Side-chain changes in an antibody Fv against a bacterial MmcQ/YjbR family DNA-binding protein

The starting design was an antibody Fv that sat on a bacterial MmcQ/YjbR family DNA-binding protein through its heavy-chain CDRs together with CDR-L1 and CDR-L3. All structures and shifts in binding described here were computed, and none was checked by experiment.

Target sequence: MSNKIIDDVRAWGLTLPGAHLKSPWPEHSDLAVNDKTFAYLSTGDAFRMSVKLRFTSEVALDLPFATPTAYGLGKSGWVTFEPEDRSIPDLKQLREWVEESYRAQAPKKLVKELDARD

Starting Fv: VH: QVQLVQSGAEVKKPGASVKVSCKASGYTFTDYLMHWVRQAPGQGLEWMGYIDPEDGSTKYAQNFQDRVTMTRDTSISTAYMELSRLRSDDTAVYYCARDPVDLRKMEGLVYWGQGTTVTVSS VL: DIVMSQSPSSLSASVGDRVTITCKSSQSIYWRMFSKYLLAWYQQKPGKSPKLLIYWANKLQSGVPDRFSGSGSGTDFTLTISSLQPEDFATYYCQQTYDGFTFGQGTKLEIK

Modelled complex:
């Protein structure tokens, strides 16, 4: 059983310029651009997401379900969100975090393409 | 054929600094973290820290936080570890080792340099 | 920092023996995001760099003989060599990679 909100985030993330699925095999559930992952997304029914937040990580980490991403990546702005179902932020907030991460990971050419979309 | 080739052995006096290099080849240098691990004679492995070569960000082990600096030069695919204010108990073999940046591929350290012996004596 | 405690510190065994080395973490190293224990095992021979044997507690690294296996859950982990070969006499280390990448103190496996 997949989480419907994660599925919505994944589908929206694939609309970003050059976005594609990557890892894990065989389902390829994460969002990547130019083979750099910008969102690690859970495949089970629990909501779990890790994104790179260069600008908003400090604010995001005030949330009770947000922690610095393990492996020491919190120092690079990576935040892991593990809310219980009733605490999952709305889709607008989730999209903002995913886009911030996309902008951190994507080549400048593709970020300019995103900006041109209005 | 991934290779990590480290600089040669060093002999230093207490209070000096040492800078060890690790030249990478056979892969995209900026796609992998570079770890530094040391081993004193007859002792176990001690993790010192890593650098992300893409942006130069680092994470240091607490014991080394005030004495270690890790840098890189992406134009020559080389990572550096500098340890300052050397003491005799810093005598060790120093290794570099690479690690994927992809969180789903945290498989441990597969590729290691050959090691650099640093001897600190009065 | 997460402390990794290995036992025994040294072990004498004969070719053909089954040996078990244990490693205990001071706290959980289970990463719920990816459903993996972030625990690796290494082999090191004198004068050589460490060689990765096992990652994610129980996954065998490519090229490593299947007489090596890893197991464990929670904070308790085990490396097993099912039938010792002459080339297996070495020092073995566990490492957690959840936070701070700390190694256990090592287990020296010697020929009896």
């Amino acid at each position: 059983m997949s989480n419907k909100i994660i599925d919505d985030v994944r589908a929206w993330g694939l609309t970003l310029p050059g976005a594609h699925l990557k890892s894990p095999w065989p389902e390829h559930s994460d969002l990547a651009v130019n083979d750099k992952t910008f969102a690690y997304l859970s495949t089970g029914d629990a909501f779990r997401m890790s994104v790179k937040l260069r600008f908003t990580s400090e604010v995001a980490l005030d949330l009770p379900f947000a922690t610095p991403t393990a492996y020491g990546l919190g120092k690079s702005g990576w935040v892991t969100f593990e809310p219980e179902d009733r605490s999952i932020p709305d889709l607008k907030q989730l999209r903002e975090w995913v886009e911030e991460s996309y902008r951190a990971q994507a080549p400048k050419k593709l970020v300019k393409e995103l900006d041109a979309r209005d | 054929q991934v290779q990590l080739v480290q600089s040669g052995a060093e002999v230093k006096k207490p209070g000096a600094s040492v800078k060890v290099s690790c030249k990478a080849s056979g892969y995209t240098f900026t796609d992998y973290l570079m770890h530094w691990v040391r081993q004193a004679p007859g002792q176990g492995l001690e993790w010192m820290g890593y650098i992300d070569p893409e942006d130069g960000s680092t994470k240091y082990a607490q014991n080394f936080q005030d004495r270690v600096t890790m840098t890189r030069d992406t134009s020559i695919s080389t990572a550096y570890m500098e340890l300052s204010r050397l003491r005799s108990d810093d005598t060790a073999v120093y290794y570099c080792a690479r690690d994927p940046v992809d969180l789903r591929k945290m498989e441990g350290l597969v590729y290691w340099g050959q090691g650099t012996t640093v001897t600190v004596s009065s | 920092d997460i402390v990794m405690s290995q036992s025994p510190s040294s072990l004498s065994a004969s070719v053909g023996d089954r040996v078990t080395i244990t490693c205990k973490s001071s706290q959980s190293i289970y990463w719920r995001m990816f459903s993996k224990y972030l625990l690796a095992w290494y082999q090191q021979k004198p004068g050589k760099s460490p060689k990765l044997l096992i990652y994610w507690a129980n996954k065998l690294q490519s090229g490593v003989p299947d007489r090596f296996s890893g197991s464990g859950s929670g904070t308790d982990f085990t490396l097993t060599i099912s039938s010792l070969q002459p080339e297996d006499f070495a020092t073995y280390y566990c490492q957690q990679t959840y936070d701070g990448f700390t190694f256990g103190q090592g287990t020296k496996l010697e020929i009896k």

Residues are numbered sequentially along each chain, not by an antibody scheme. Target Y71, in a loop, lay among heavy L33, D99 and M106 and light T97 and F101, while heavy Y50 and light Y98 hydrogen-bonded to its backbone. Target Y40, on a strand, met heavy D102, L103 and R104 and light M33 and F34. Salt bridges joined heavy E54, D102 and R104 to target K36, K22 and D30, respectively, and light R32 to target E82. Each variant was compared with the parent sequence, meaning the best design up to that point.

1. Heavy D52N left the modelled interaction essentially unchanged. The aspartate had no stable partner, whereas the asparagine hydrogen-bonded to target S76. Nearby, heavy E54 gained a salt bridge to target K52, and heavy Y50 replaced heavy K59 against target G72. The new polar contacts brought no clear net benefit, so the parent sequence stayed as it was.

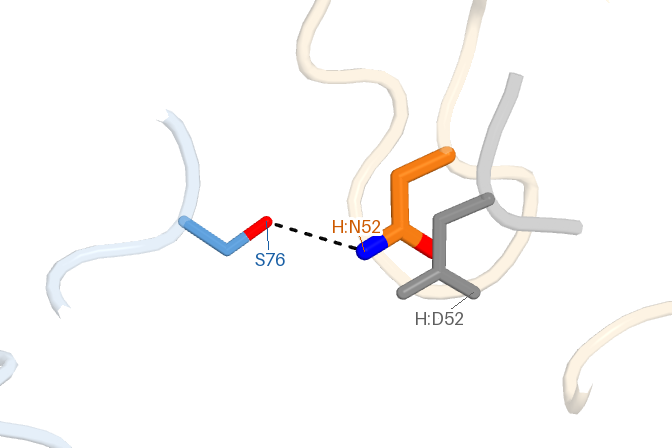
Heavy D52N beside target S76, with the old side chain in gray, the new one in orange and the target in blue. Only one of the repeated predictions is pictured each time, with dashes for its possible hydrogen bonds; a bond that most other predictions lack is treated as absent in the text.

2. Heavy V101M/light T97I underperformed in silico. Heavy V101 had only grazed target Y40 and L73, and the methionine made a backbone hydrogen bond to that tyrosine. However, light I97 hardly reached target Y71, where the threonine had packed, and heavy D102 lost its salt bridge to target K22. Those losses may have outweighed the gain, though neither change was tested alone. Both were dropped.

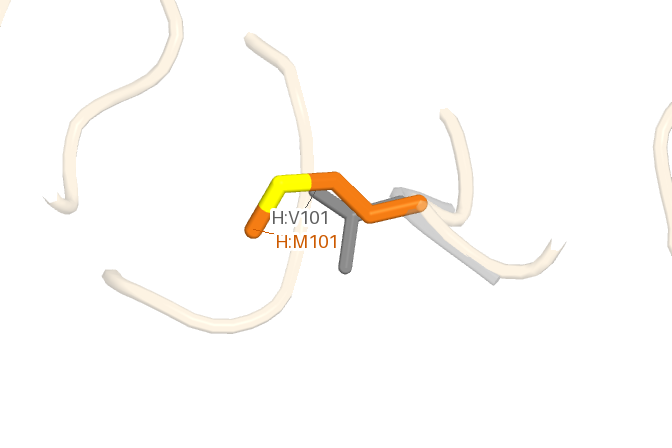
Heavy V101M, with no target residue near enough to be drawn.

3. With heavy M106F, the Fv was predicted to bind more weakly. The methionine had rested against target Y71, but the variant could not be placed reliably, so its contacts were unknown. A flexible side chain may fit beside that tyrosine more easily than a rigid ring. The methionine was retained.

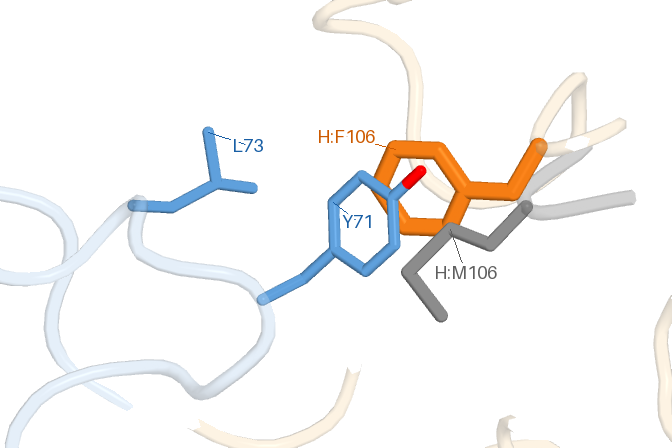
Heavy M106F with target Y71 and L73.

4. Light W31D/F101G made the modelled interaction much weaker and was discarded. Light W31 had covered target T69 and A70, and light F101 had pressed against target Y71. No dependable arrangement emerged for the variant. Swapping aromatic rings for a small acid and a glycine plausibly stripped packing from this target loop, although the damage could not be divided between the changes.

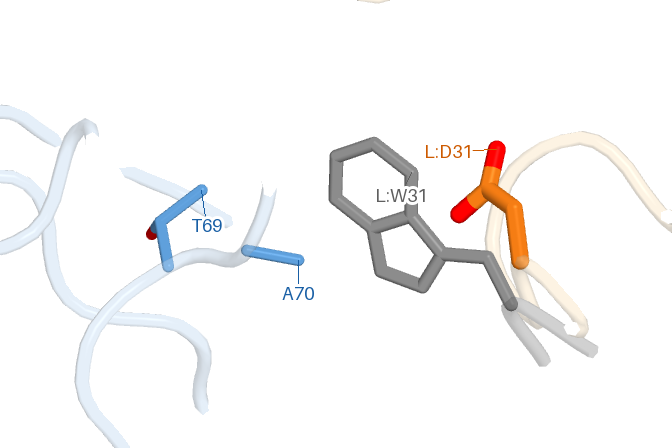
Light W31D near target T69 and A70, with the variant laid onto the earlier design's pose.

5. Heavy Y50S/light F101M was predicted to bind more weakly. In the parent sequence, heavy Y50 hydrogen-bonded to the backbone of target Y71 and G72, and light F101 lay against target Y71. The variant's placement was uncertain. Serine is probably too short to reach the same backbone, and methionine lacks a flat aromatic face, so either could have contributed. Neither was kept.

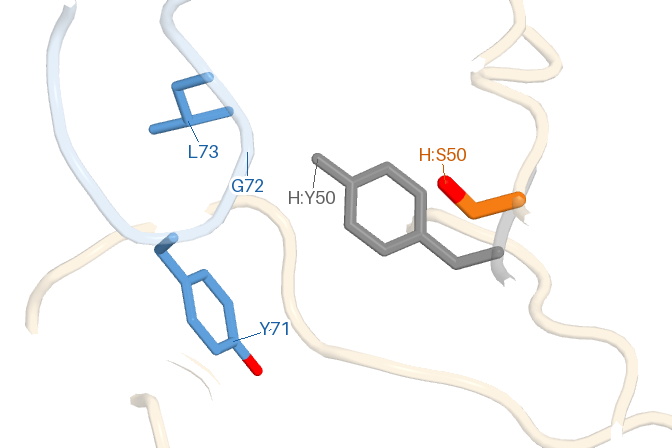
Heavy Y50S with target Y71, G72 and L73.

6. Heavy D99M outperformed the parent sequence in silico. The aspartate had touched target Y71 and hydrogen-bonded to it, while the methionine made no lasting target contact in this model. Instead, heavy L103 and light L38 now packed against that tyrosine, and the backbone of heavy M106 hydrogen-bonded to it. Burying a carboxylate costs it favorable interactions with water, so a neutral side chain may have made a better surrounding for the ring. Heavy D99M was carried forward.

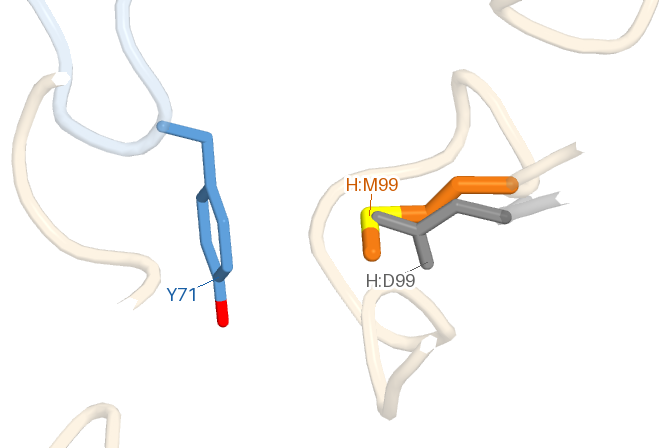
Heavy D99M with target Y71.

7. The modelled interaction got weaker with heavy R104D/light T97W. The arginine had formed a salt bridge with target D30 and a hydrogen bond to the backbone of target L41. The aspartate instead paired with target K22 and lay against target P24 and W25. Light W97 still touched target Y71, but heavy M106 lost its backbone hydrogen bond there. The bulky tryptophan may have disturbed that site, although the contacts did not single out either change. The pair was set aside.

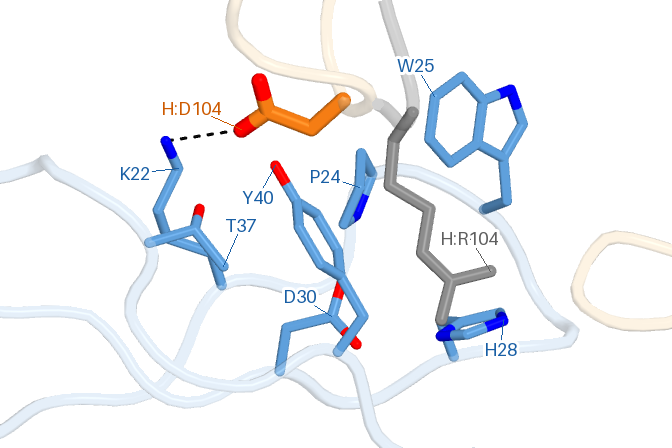
Heavy R104D among target K22, P24, W25, H28, D30, T37 and Y40.

8. Heavy D31N/light L38V underperformed in silico and was not kept. Heavy position 31 had no persistent target contact with either side chain. Light L38 had reached target Y71, whereas the shorter valine did not, and the backbone hydrogen bond from heavy M106 to that tyrosine also disappeared. Looser packing is a reasonable explanation, but an effect of removing the heavy-chain charge could not be excluded.

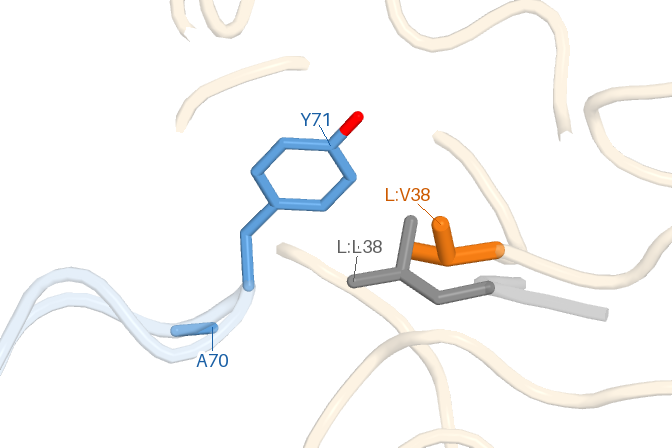
Light L38V with target A70 and Y71.

9. Light M33L weakened the modelled interaction. The methionine had stretched across target Y40, R48, M49 and T80, while the leucine touched only target S42 and R48. New packing by light R32 and heavy R104 did not compensate. Both side chains are hydrophobic, which suggests that this surface needed the reach and flexibility of an unbranched one. Light M33 stayed.

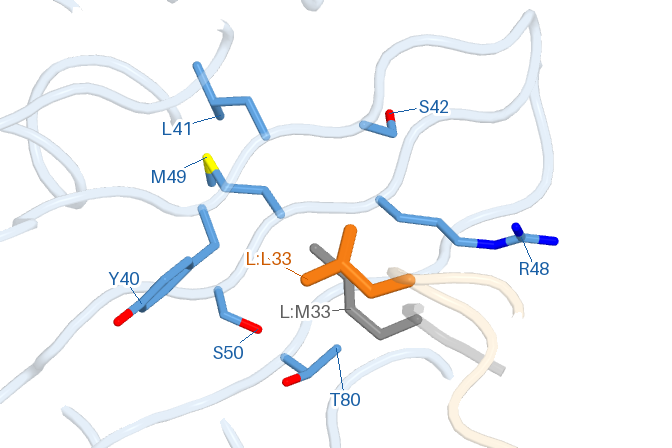
Light M33L with target Y40, L41, S42, R48, M49, S50 and T80.

10. The heavy D55E/M106F variant was predicted to bind more weakly. The longer glutamate kept the salt bridge to target K52 and added one to target R54. The phenylalanine still met target Y71 but lacked the methionine's backbone hydrogen bond to it and its contact with target L73. Light T97 also came away from target Y71. As in variant 3, a ring seemed to fit poorly here, and the parent sequence was retained despite the added charge pair.

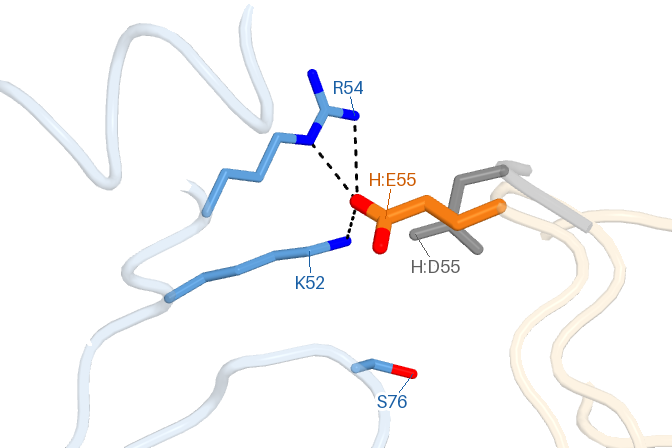
Heavy D55E with target K52, R54 and S76.

11. Heavy M106V/light D99Y underperformed in silico. The valine stayed against target Y71 but lost the backbone hydrogen bond and did not reach target L73. Light D99 had only brushed target G72, and the tyrosine found no consistent partner. Together with the phenylalanine results, this suggested a preference for methionine at heavy 106, though the light-chain change may have mattered too. Neither went forward.

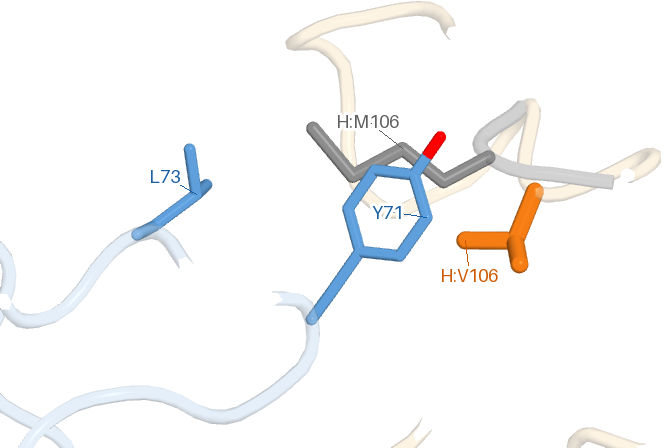
Heavy M106V with target Y71 and L73.

12. With heavy L103M/light Y98I, the modelled interaction got weaker. The methionine preserved the backbone hydrogen bond to target Y40 and extended to target S50 and W78, but gave up the leucine's contact with target Y71. Light I98 kept the tyrosine's packing against target A70 and its backbone bond with target Y71. Heavy M106 lost touch with target L73. With gains and losses so mixed, the contacts offered no clear explanation. Both changes were dropped.

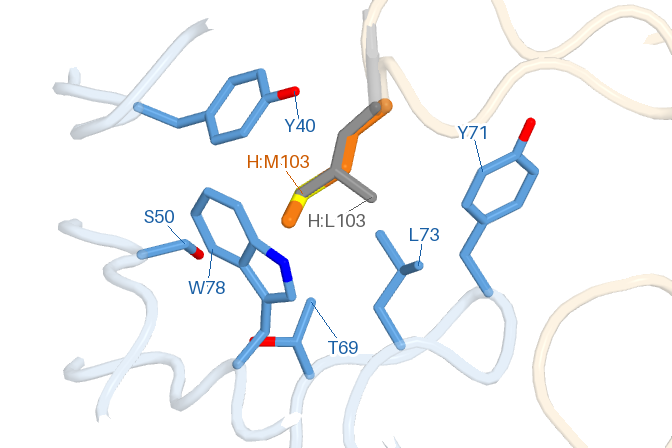
Heavy L103M with target Y40, S50, T69, Y71, L73 and W78.

13. Heavy R104D/light W31M was predicted to bind more tightly. The arginine's salt bridge to target D30 was gone, but the aspartate hydrogen-bonded to target H28 and T37 and nestled against target K22, P24 and Y40. Those contacts may have offset the like charge of target D30, which it also touched. Light M31 made no stable contact where the tryptophan had covered target T69, A70 and Y71, and heavy M99 now reached target Y71. Heavy R104D had fared differently in variant 7, with another partner and other contacts, so the gain could be assigned only to the pair. Both entered the parent sequence.

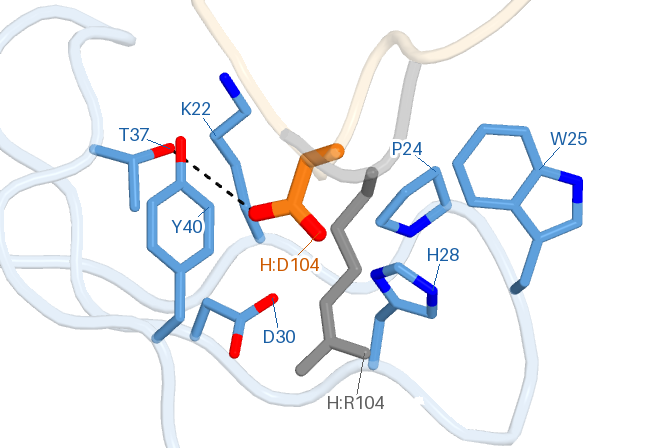
Heavy R104D with target K22, P24, W25, H28, D30, T37 and Y40.

14. Heavy D52N/light K59R made the modelled interaction stronger. Heavy position 52 hydrogen-bonded to target S76 before and after. Light R59 lay against target W25, which the lysine had only skimmed, and arginine's flat guanidinium group generally suits an indole ring. Heavy D55 also gained a hydrogen bond to target S76, heavy S57 met target K75, and light M33 reached target L41. The neutral result of variant 1 pointed toward the arginine, but it came from a different parent sequence, so the credit remained uncertain. Both changes were kept.

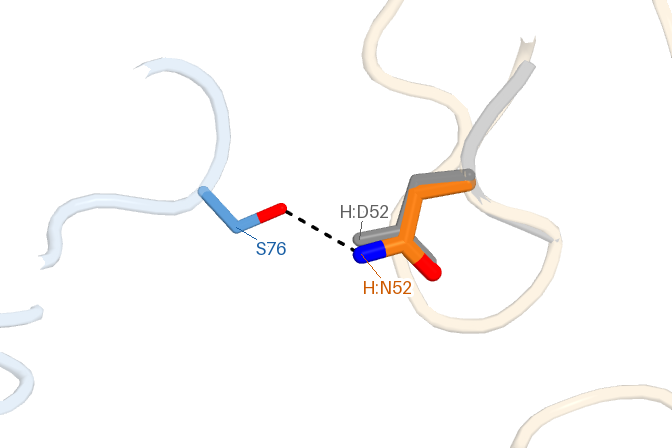
Heavy D52N with target S76.

The best design was variant 14, carrying heavy D52N/D99M/R104D and light W31M/K59R. It was predicted to bind far more tightly than the starting Fv, and its interface was modelled with confidence.

Final Fv: VH: QVQLVQSGAEVKKPGASVKVSCKASGYTFTDYLMHWVRQAPGQGLEWMGYINPEDGSTKYAQNFQDRVTMTRDTSISTAYMELSRLRSDDTAVYYCARMPVDLDKMEGLVYWGQGTTVTVSS VL: DIVMSQSPSSLSASVGDRVTITCKSSQSIYMRMFSKYLLAWYQQKPGKSPKLLIYWANRLQSGVPDRFSGSGSGTDFTLTISSLQPEDFATYYCQQTYDGFTFGQGTKLEIK

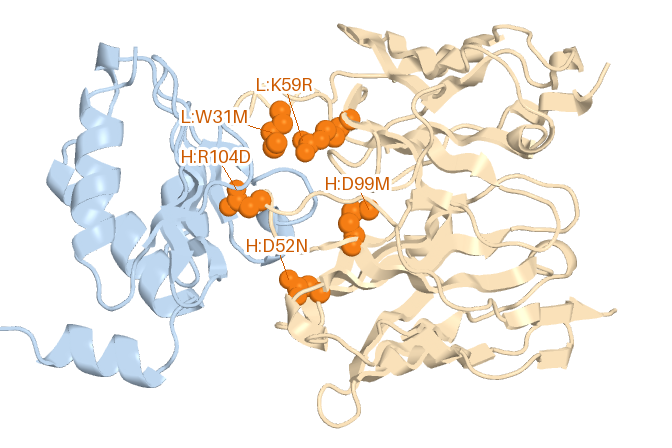
The whole final complex, with the target in pale blue, the binder in pale orange and the side chains that differ from the start as orange spheres.

For this target, the predictions favored a largely nonpolar enclosure around target Y71, built from heavy M99, L103 and M106 and light T97 and F101, with hydrogen bonds from the backbones of heavy P100 and light Y98. Methionine in place of aspartate at heavy 99 was the only gain traced to a single change. Around target Y40, they favored a flexible methionine at light 33, alongside light F34, heavy L103 and the hydrogen-bonding heavy D102.

Elsewhere, the favored design offered acids at heavy 54 and 102 to target lysines, small polar side chains at heavy 52, 55 and 57 to target S76, and light W56 and R59 to target W25. Aspartate at heavy 104 was favored when paired with methionine at light 31.

The predictions argued against phenylalanine at heavy 106 and leucine at light 33. With less certainty, because the changes came in pairs, they also disfavored valine at heavy 106, removing the rings of heavy Y50 or light F101, shortening light L38 and enlarging light T97. Extra salt bridges did not rescue variants that lost packing around target Y71 and L73.